Side-chain changes in a nanobody designed against ribosomal protein uS9

The target is the bacterial small ribosomal subunit protein uS9.

Target sequence: MADRQQYYGTGRRKSSTARVFLRPGKGEIKVNNRALEDYFGRETSCMIVRQPLETVDVIGKFDIYATVVGGGISGQAGAVRLGIARALVAYDEHDLAEDAEPNPNSFRRKLRARGLLTRDSRRVERKKVGLHKARRATQYSKR

Starting nanobody, numbered sequentially along the chain: QVQLQESGGGLVQPGGSLRLSCAASGTIDIPTGRGWYRQAPGKERELVASISASGTTNYAESVEGRFTISRDNVKNTLYLQMNSLKPEDTAMYYCRDILYNSWGQGTQVTVSS

In silico complex, binder last:
């Protein structure tokens, strides 16, 4: 049964792709229908996955369901981490207009400062604020 | 679960002020995104003001500069300070919690001479 409200994020790291769903809860994290510690096995990987939650101080407040495919364990942990970070941003920016005032305490700012949203390396506007690169210049036309 | 109860509505003259309150109760103990919405007779419900989990505020253009959203995390209460009220602000005002998609019962605001 689907929750009434959930927030979604995707992440890629090397060959790994993750889809992450974030719902109100008590801190359960499942990856590919297994407990986080069961799926990854290593403490280091579990810590990597939890980093976004720690950064915005929401440990134990969400249930997280992730699916991940491809790559090895380290790539998959990074992909899930990025997906969680993006889902948290979606949660924090739910009702914001595109020209909303900057908030230095926003989840986006905190997560970016810790490098947890860095997979978007196509950001080439290193000298200008407010200008964004047109990412949707190309239709996906081949499979 | 989160339950929401609005209060503070009433009848006021144009140019007057009201302060709406929305008390939240339940098992949530983190800041959530919340907002005030309104619905006038014969119109669709519209966003008036919102505050995100991290505290970013957003206002409908029609109320910017006149209304102020705020919250008290200790009391778990959301406020809407409404100044310089106009007849077109007449509506039923609803409080919403975005994480749980919960709505209050609404409080009526009527601006009339």
């Amino acid at each position: 049964m689907a929750d009434r409200q959930q927030y979604y994020g995707t992440g890629r790291r090397k060959s790994s792709t993750a889809r992450v769903f974030l719902r109100p809860g008590k801190g359960e994290i499942k990856v590919n229908n297994r407990a986080l510690e069961d799926y990854f096995g290593r403490e280091t990987s579990c810590m990597i996955v939890r980093q976004p939650l720690e950064t915005v101080d929401v440990i134990g407040k969400f249930d997280i369901y992730a699916t991940v495919v491809g790559g090895g364990i380290s790539g998959q942990a990074g992909a899930v981490r990025l997906g969680i970070a993006r889902a948290l941003v979606a949660y924090d920016e739910h009702d914001l207009a595109e020209d909303a005032e900057p908030n230095p305490n926003s989840f986006r700012r905190k997560l970016r400062a810790r490098g947890l949203l860095t997979r978007d390396s196509r950001r080439v506007e290193r000298k200008k604020v407010g200008l964004h690169k047109a990412r949707r210049a190309t239709q996906y036309s081949k499979r | 679960q989160v339950q929401l109860q609005e209060s503070g509505g009433g009848l006021v003259q144009p140019g007057g002020s009201l302060r709406l309150s929305c008390a939240a109760s339940g098992t949530i103990d983190i800041p959530t995104g919340r907002g005030w919405y309104r619905q006038a007779p014969g119109k669709e419900r519209e966003l008036v003001a919102s505050i995100s989990a991290s505290g970013t505020t957003n206002y409908a253009e029609s109320v910017e500069g006149r209304f102020t959203i705020s919250r008290d995390n200790v009391k778990n209460t959301l406020y809407l300070q409404m100044n310089s009220l106009k007849p077109e602000d007449t509506a039923m005002y609803y409080c919403r919690d975005i994480l749980y998609n919960s709505w209050g019962q609404g409080t009526q605001v009527t601006v009339s001479s």

Every structure and every effect on binding described here comes from computation, not from experiment.

(1) The first candidate changes Asn58 to Ser in the nanobody's CDR2. Asn58 rests against target Leu96 and hydrogen-bonds to the backbone of target Asp95. Computed binding goes up, and this candidate becomes the baseline. Ser58 keeps the Leu96 contact and bonds to the backbone of target Ala97, while binder Ser50 takes over the Asp95 bond and binder Ser52 also reaches Leu96. The shorter side chain probably lets this target loop settle closer to CDR2.

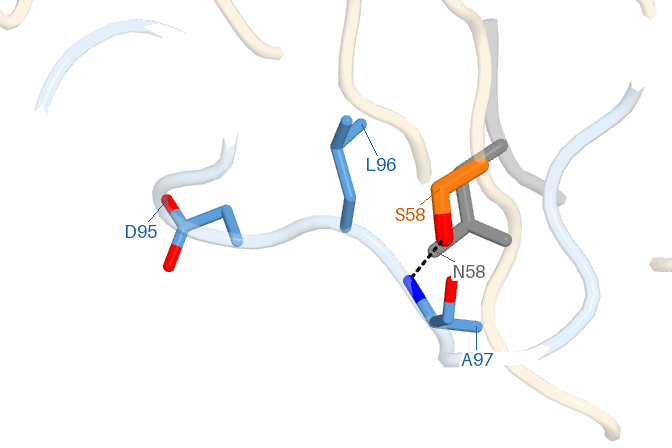
Asn58 to Ser, with the old side chain in gray, the new one in orange, and target Asp95, Leu96 and Ala97 in blue. The close-ups each come from a single predicted structure, whose polar contacts are dashed; some don't hold up in repeat predictions, and the text doesn't count them.

(2) Two changes come together in CDR1, Asp29 to Pro and Ile30 to Arg. Asp29 only grazes target Lys61, and Ile30 lies against it. The candidate comes out behind in the prediction, so the baseline stands. Pro29 has no lasting target contact. Arg30 forms a salt bridge with target Asp57 and bonds to its backbone, but also puts a positive charge beside Lys61. Repulsion may outweigh the new attraction, although the proline could also be responsible.

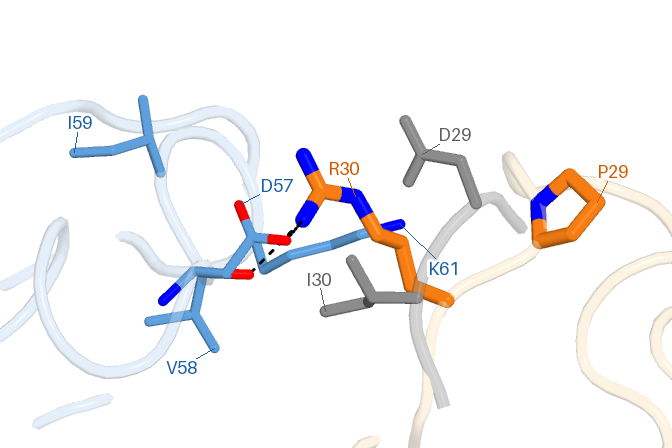
Ile30 to Arg and Asp29 to Pro, with target Asp57, Val58, Ile59 and Lys61.

(3) Gly33 to Leu adds a side chain at a CDR1 position that has marginal contact with target Tyr91. Computed binding goes down, and Gly33 stays. The leucine finds no steady partner on the target. Around it, binder Arg34 gains contact with Tyr91 and binder Leu99 loses target Phe62, which suggests that the added bulk rearranges its neighbours without contributing directly.

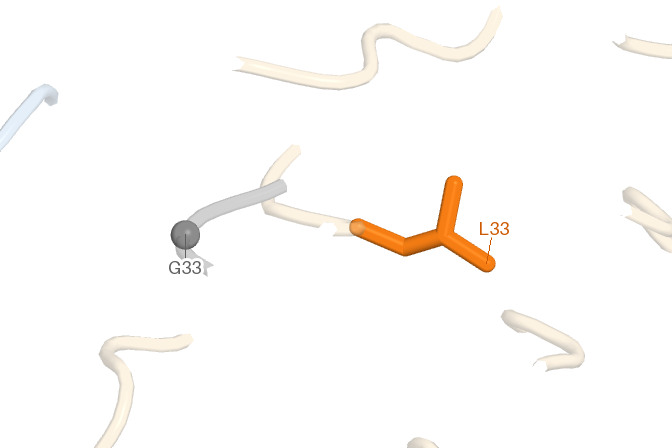
Gly33 to Leu, with the earlier binder laid onto the new pose and no target residue near enough to draw.

(4) This candidate combines Asp29 to Glu with Ser52 to Arg. Asp29 brushes target Lys61, while Ser52, in CDR2, hydrogen-bonds to target Asp92 and sits against both it and Leu96. In the prediction, the pair falls behind the baseline. The backbone of Glu29 bonds to Lys61, and Arg52 touches target Asp92 and Glu93 without the serine's hydrogen bond. The nanobody shifts, losing bonds to target Asp95 and Asn103. Arginine may be too long for this site despite the acidic surroundings, though neither change is tested alone.

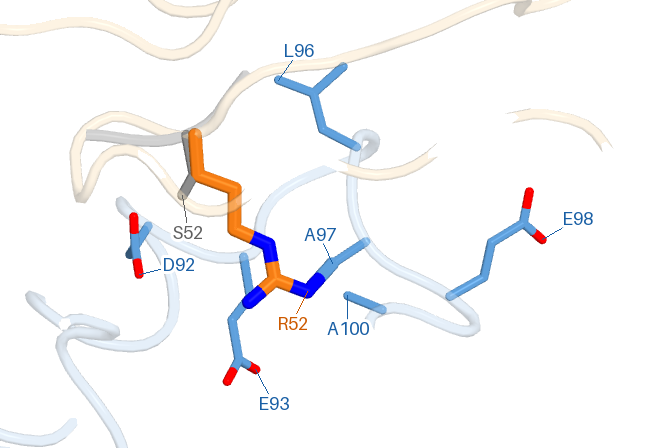
Ser52 to Arg, with target residues including Asp92, Glu93 and Leu96.

(5) Ser54 to Asn is paired with Ser58 to Leu, both in CDR2. Ser54 bonds to target Asp92 and Asn103 through its side chain and backbone, and fits against target Ser106 and Phe107. Ser58 contacts target Leu96 and the Ala97 backbone. Computed binding goes down sharply, and both serines are retained. The model cannot place this candidate reliably, so its contacts are unknown. Larger side chains plausibly disrupt the close hydrogen bonding that the serines allow.

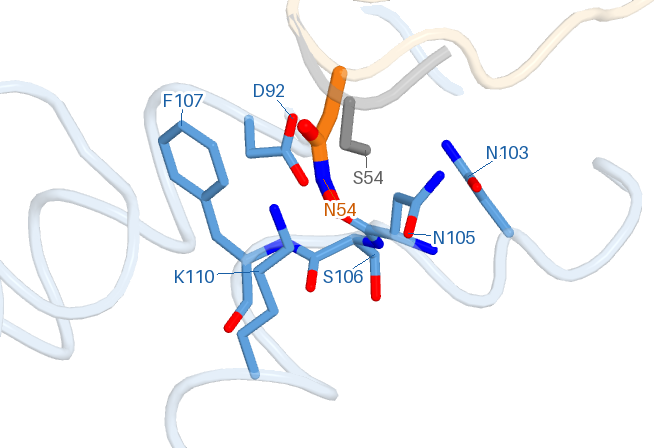
Ser54 to Asn, with target residues including Asp92, Asn103, Ser106 and Phe107.

(6) The next changes are Ile30 to Val and Ser52 to Lys. Ile30 touches target Lys61, and Ser52 bonds to target Asp92 beside Leu96. The candidate comes out behind in the prediction and is set aside. Val30 contacts target Lys61 and Phe62, while Lys52 lies along target Asp92, Glu93 and Leu96 with no hydrogen bond. The pose moves and loses the same bonds to target Asp95 and Asn103 as in candidate 4. That repetition points to the long, basic residue at position 52 as the likelier cause.

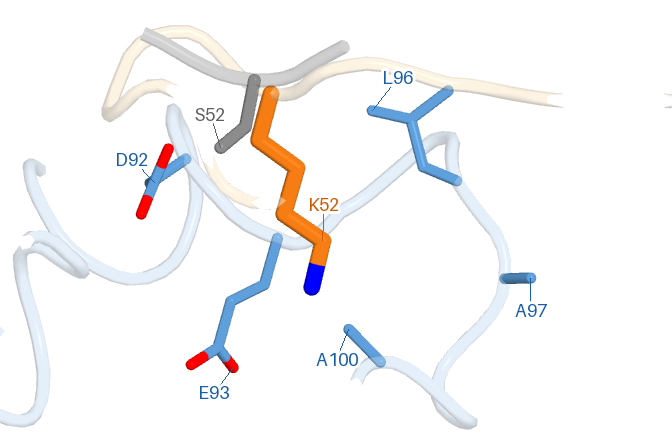
Ser52 to Lys, with target Asp92, Glu93, Leu96, Ala97 and Ala100.

(7) Ala53 to Asp in CDR2 accompanies Leu99 to Arg in CDR3. Ala53 sits against target Tyr91 and bonds through its backbone to target Asp92, and Leu99 contacts target Pro24, Phe62 and Tyr91. The prediction puts this candidate far behind, leaving the baseline unchanged. No dependable pose emerges. Both changes bring charge to a largely nonpolar surface, where shedding water would be costly, but their effects cannot be separated.

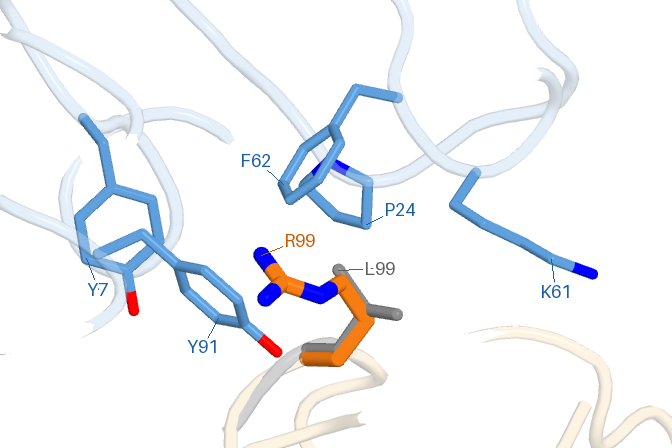
Leu99 to Arg, with the variant laid onto the earlier design's pose beside target Tyr7, Pro24, Lys61, Phe62 and Tyr91.

(8) Thr56 to Tyr alters a CDR2 residue that touches target Leu96 and Asn103 and hydrogen-bonds to the latter. Computed binding goes down steeply, and Thr56 remains. The modelled complex is too uncertain to assign contacts. Since this is the only change, a reasonable inference is that the aromatic ring does not fit the space threonine occupies.

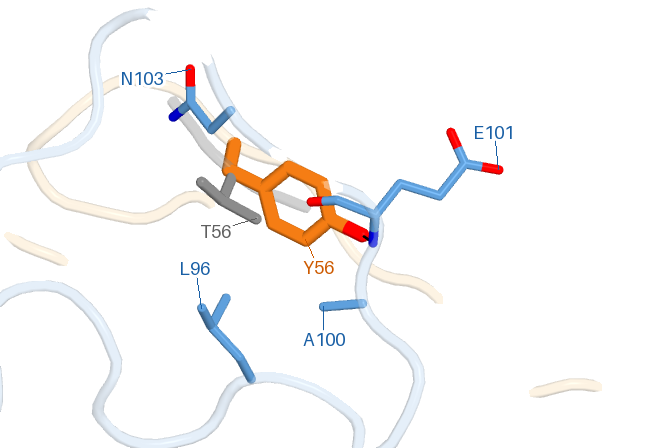
Thr56 to Tyr, with target Leu96, Ala100, Glu101 and Asn103.

(9) Ser52 to Asn and Thr56 to Pro replace the residues that bond to target Asp92 and Asn103, respectively, and that both touch target Leu96. This pair comes out far behind in the prediction and is dropped. Again there is no trustworthy pose. Both hydroxyl groups are gone and proline restricts the backbone, so either change could upset the fit of CDR2.

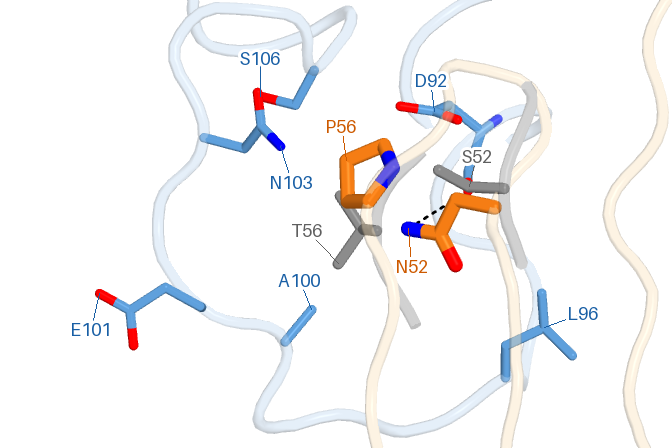
Thr56 to Pro and Ser52 to Asn, with target residues including Asp92, Leu96 and Asn103.

(10) Ser58 to Leu is now made alone, at the serine that touches target Leu96 and bonds to the Ala97 backbone. Computed binding goes down, and the baseline holds. Leu58 contacts target Asp95 and Leu96, but its side chain cannot hydrogen-bond. Binder Ser50 and Ser52 also lose the contacts they gained in candidate 1, consistent with a need for a small polar residue here. The decline is smaller than in candidate 5, suggesting that Ser54 to Asn adds to the loss there.

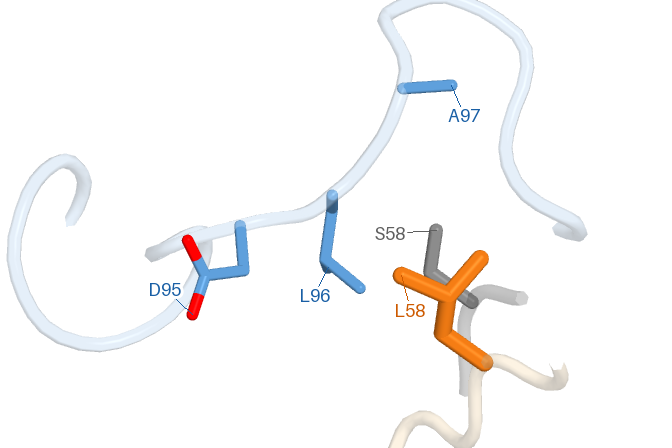
Ser58 to Leu, with target Asp95, Leu96 and Ala97.

(11) Ile98 to Leu reshapes a CDR3 side chain that rests against target His94. The candidate comes out ahead in the prediction and becomes the baseline. Leu98 keeps His94, adds contact with target Asp95, and recovers a bond from its backbone to target Tyr7 that the starting design had. Moving the branch point away from the backbone may let the loop sit more comfortably.

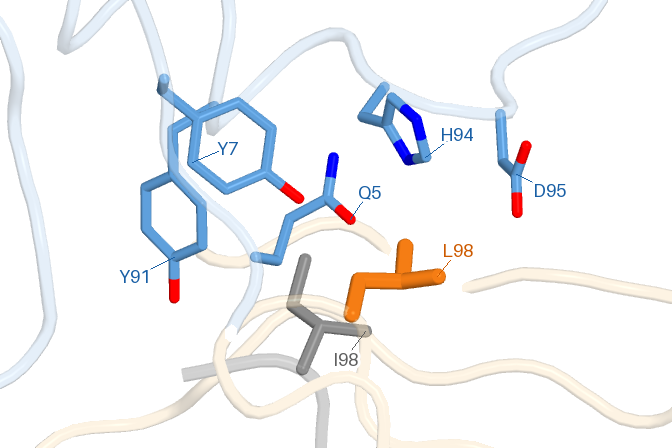
Ile98 to Leu, with target Gln5, Tyr7, Tyr91, His94 and Asp95.

(12) Thr57 to Ile in CDR2 is combined with Leu99 to Ser. Thr57 scarcely reaches target Ala100 and Glu101, whereas Leu99 contacts target Tyr7, Pro24, Phe62 and Tyr91. Computed binding goes up, and both changes are carried forward. Ile57 lies against Glu101, and their backbones hydrogen-bond. Ser99 pairs its backbone with that of target Gln5 and bonds to Tyr91. CDR1 gains contact with target Pro24 and Val58, and binder Asp29 trades a salt bridge with target Lys61 for a backbone bond. The new hydrogen bonds may compensate for the leucine's lost packing, but neither change can be credited alone.

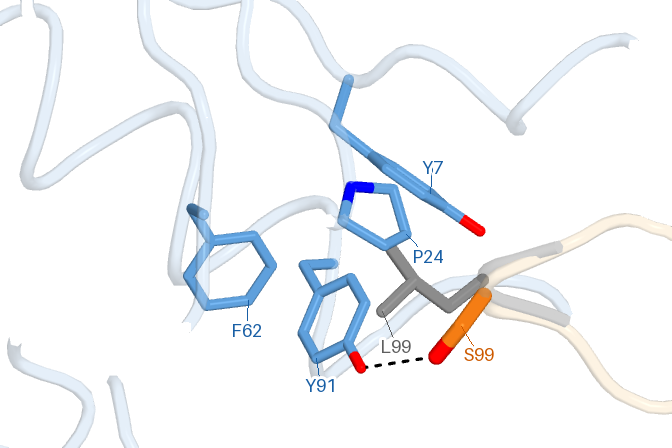
Leu99 to Ser, with target Tyr7, Pro24, Phe62 and Tyr91.

(13) Ser58 to Tyr replaces a serine now nestled against target Leu96, Ala97 and Ala100 and bonded to the Ala97 backbone. The prediction places the candidate behind, so Ser58 stays. Tyr58 touches only target Asp99, and binder Ser50 loses its bond to the backbone of target Asp95. Asparagine, leucine and tyrosine all trail serine here, probably because a larger residue keeps the target loop from drawing close.

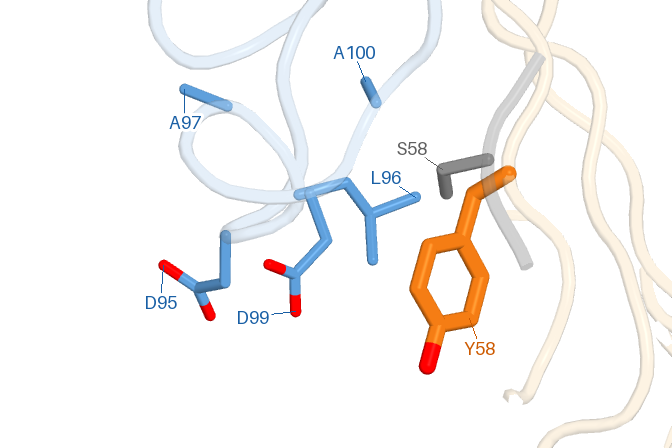
Ser58 to Tyr, with target Asp95, Leu96, Ala97, Asp99 and Ala100.

(14) Ser52 to Thr and Thr56 to Ser add a methyl group at one position and remove it at the other. Ser52 bonds to target Asp92, while Thr56 bonds to target Asn103 and touches both it and Leu96. Computed binding goes down, and neither change is kept. Both hydrogen bonds survive and Thr52 reaches Leu96, but Ser56 loses the threonine's packing. Binder Ile57 also parts from target Glu101, and binder Ser58 from Leu96. Shape therefore appears to matter even when the hydroxyl groups are preserved.

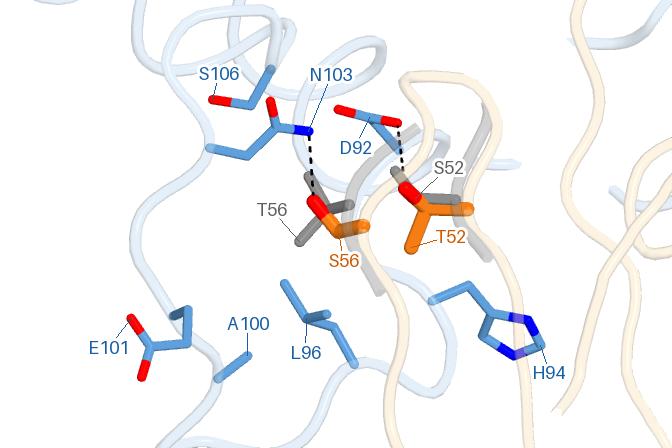
Thr56 to Ser and Ser52 to Thr, with target residues including Asp92, Leu96, Glu101 and Asn103.

(15) This candidate carries Gly33 to Ser and Leu98 to Gln. Gly33 has no stable target contact, and Leu98 touches target His94 and bonds through its backbone to target Tyr7. The pair comes out ahead in the prediction and forms the new baseline. Ser33 just brushes target Asp95. Gln98 lies against target Tyr7 and Tyr91, bonding to the former and to the backbone of the latter. Binder Tyr59 and Glu61 gain backbone bonds to target Asp99 and Glu98, respectively, while binder Ser99 loses its bonds to target Gln5 and Tyr91. The glutamine amide is a plausible source of the gain, but an indirect effect of Ser33 cannot be excluded.

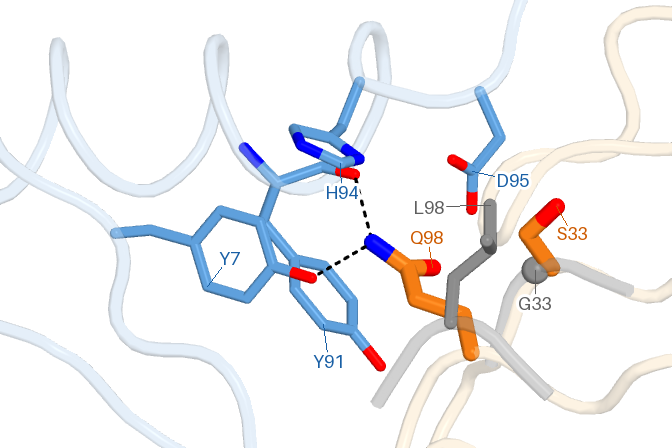
Leu98 to Gln and Gly33 to Ser, with target Tyr7, Tyr91, His94 and Asp95.

(16) Arg96 to Leu changes a CDR3 residue that forms a salt bridge with target Asp95 and a hydrogen bond with target Gln5. Computed binding goes down, and the arginine is retained. Binder Leu96 makes only glancing contact with Asp95. Although binder Ser99 regains its bond to target Tyr91, this apparently cannot replace the arginine's charge and reach.

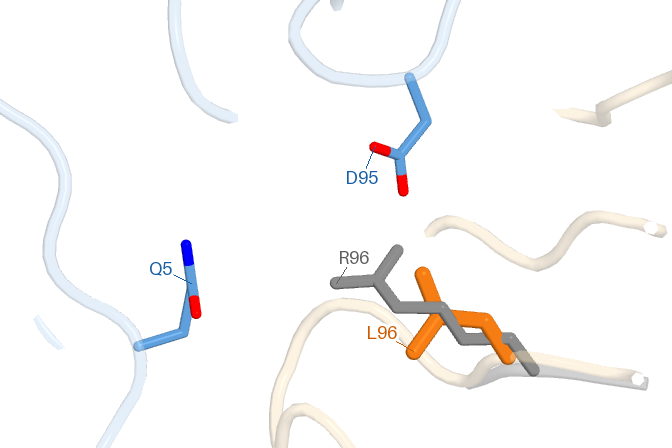
Arg96 to Leu, with target Gln5 and Asp95.

(17) Pro31 to Leu alters a CDR1 residue that sits against target Val58 and bonds through its backbone to target Tyr91. The candidate comes out far behind in the prediction, and Pro31 stays. Leu31 keeps the backbone bond but loses Val58. Binder Gln98 loses its bond to target Tyr7, while binder Ser99 gains one to Tyr91. These differences do not fully explain so large a drop; proline's rigidity may help hold CDR1 in shape.

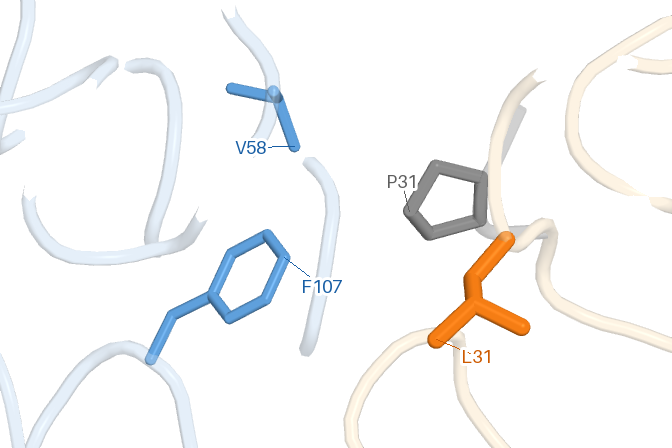
Pro31 to Leu, with target Val58 and Phe107.

The best design overall is candidate 15, which comes out far ahead of the starting nanobody in the prediction and has a confidently modelled interface. It carries Gly33 to Ser, Thr57 to Ile, Asn58 to Ser, Ile98 to Gln and Leu99 to Ser.

Final sequence: QVQLQESGGGLVQPGGSLRLSCAASGTIDIPTSRGWYRQAPGKERELVASISASGTISYAESVEGRFTISRDNVKNTLYLQMNSLKPEDTAMYYCRDQSYNSWGQGTQVTVSS

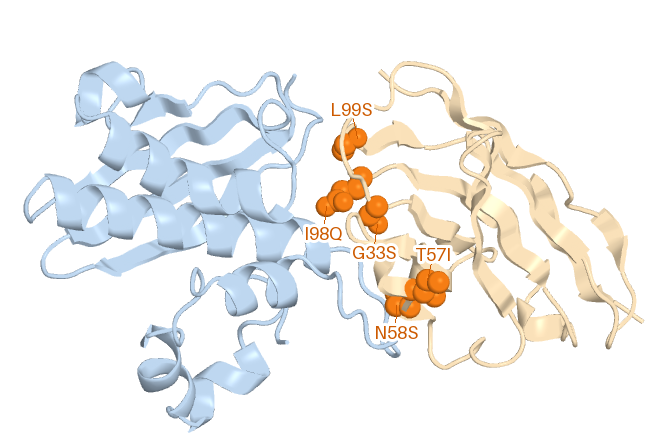
The final complex, with the target in pale blue, the binder in pale orange and the side chains that differ from the start as orange spheres.

The predictions favor a binder whose CDR2 fits closely along the target from Asp92 to Phe107, using small side chains and backbone hydrogen bonds. Binder Ser52, Ser54 and Thr56 supply hydroxyl groups to target Asp92 and Asn103, with binder Ala53 against target Tyr91. Binder Ser50, Ile57, Ser58 and Tyr59 bond to the target loop's backbone. The preferences for serine at 58 and for threonine over tyrosine at 56 rest on single changes, while those at 52, 53, 54 and 57 are inferred from pairs.

Outside CDR2, the predictions favor a rigid Pro31 beside target Val58 and a positive Arg96 opposite target Asp95. With support only from paired changes, they also favor a polar Gln98 against target Tyr7 and Tyr91, and serines at binder positions 33 and 99. They disfavor bulk at 33, 56 and 58. On the less certain evidence of pairs, they also disfavor long basic residues at 52, a positive charge next to target Lys61, and charged residues at 53 and 99 facing the nonpolar surface around target Tyr91.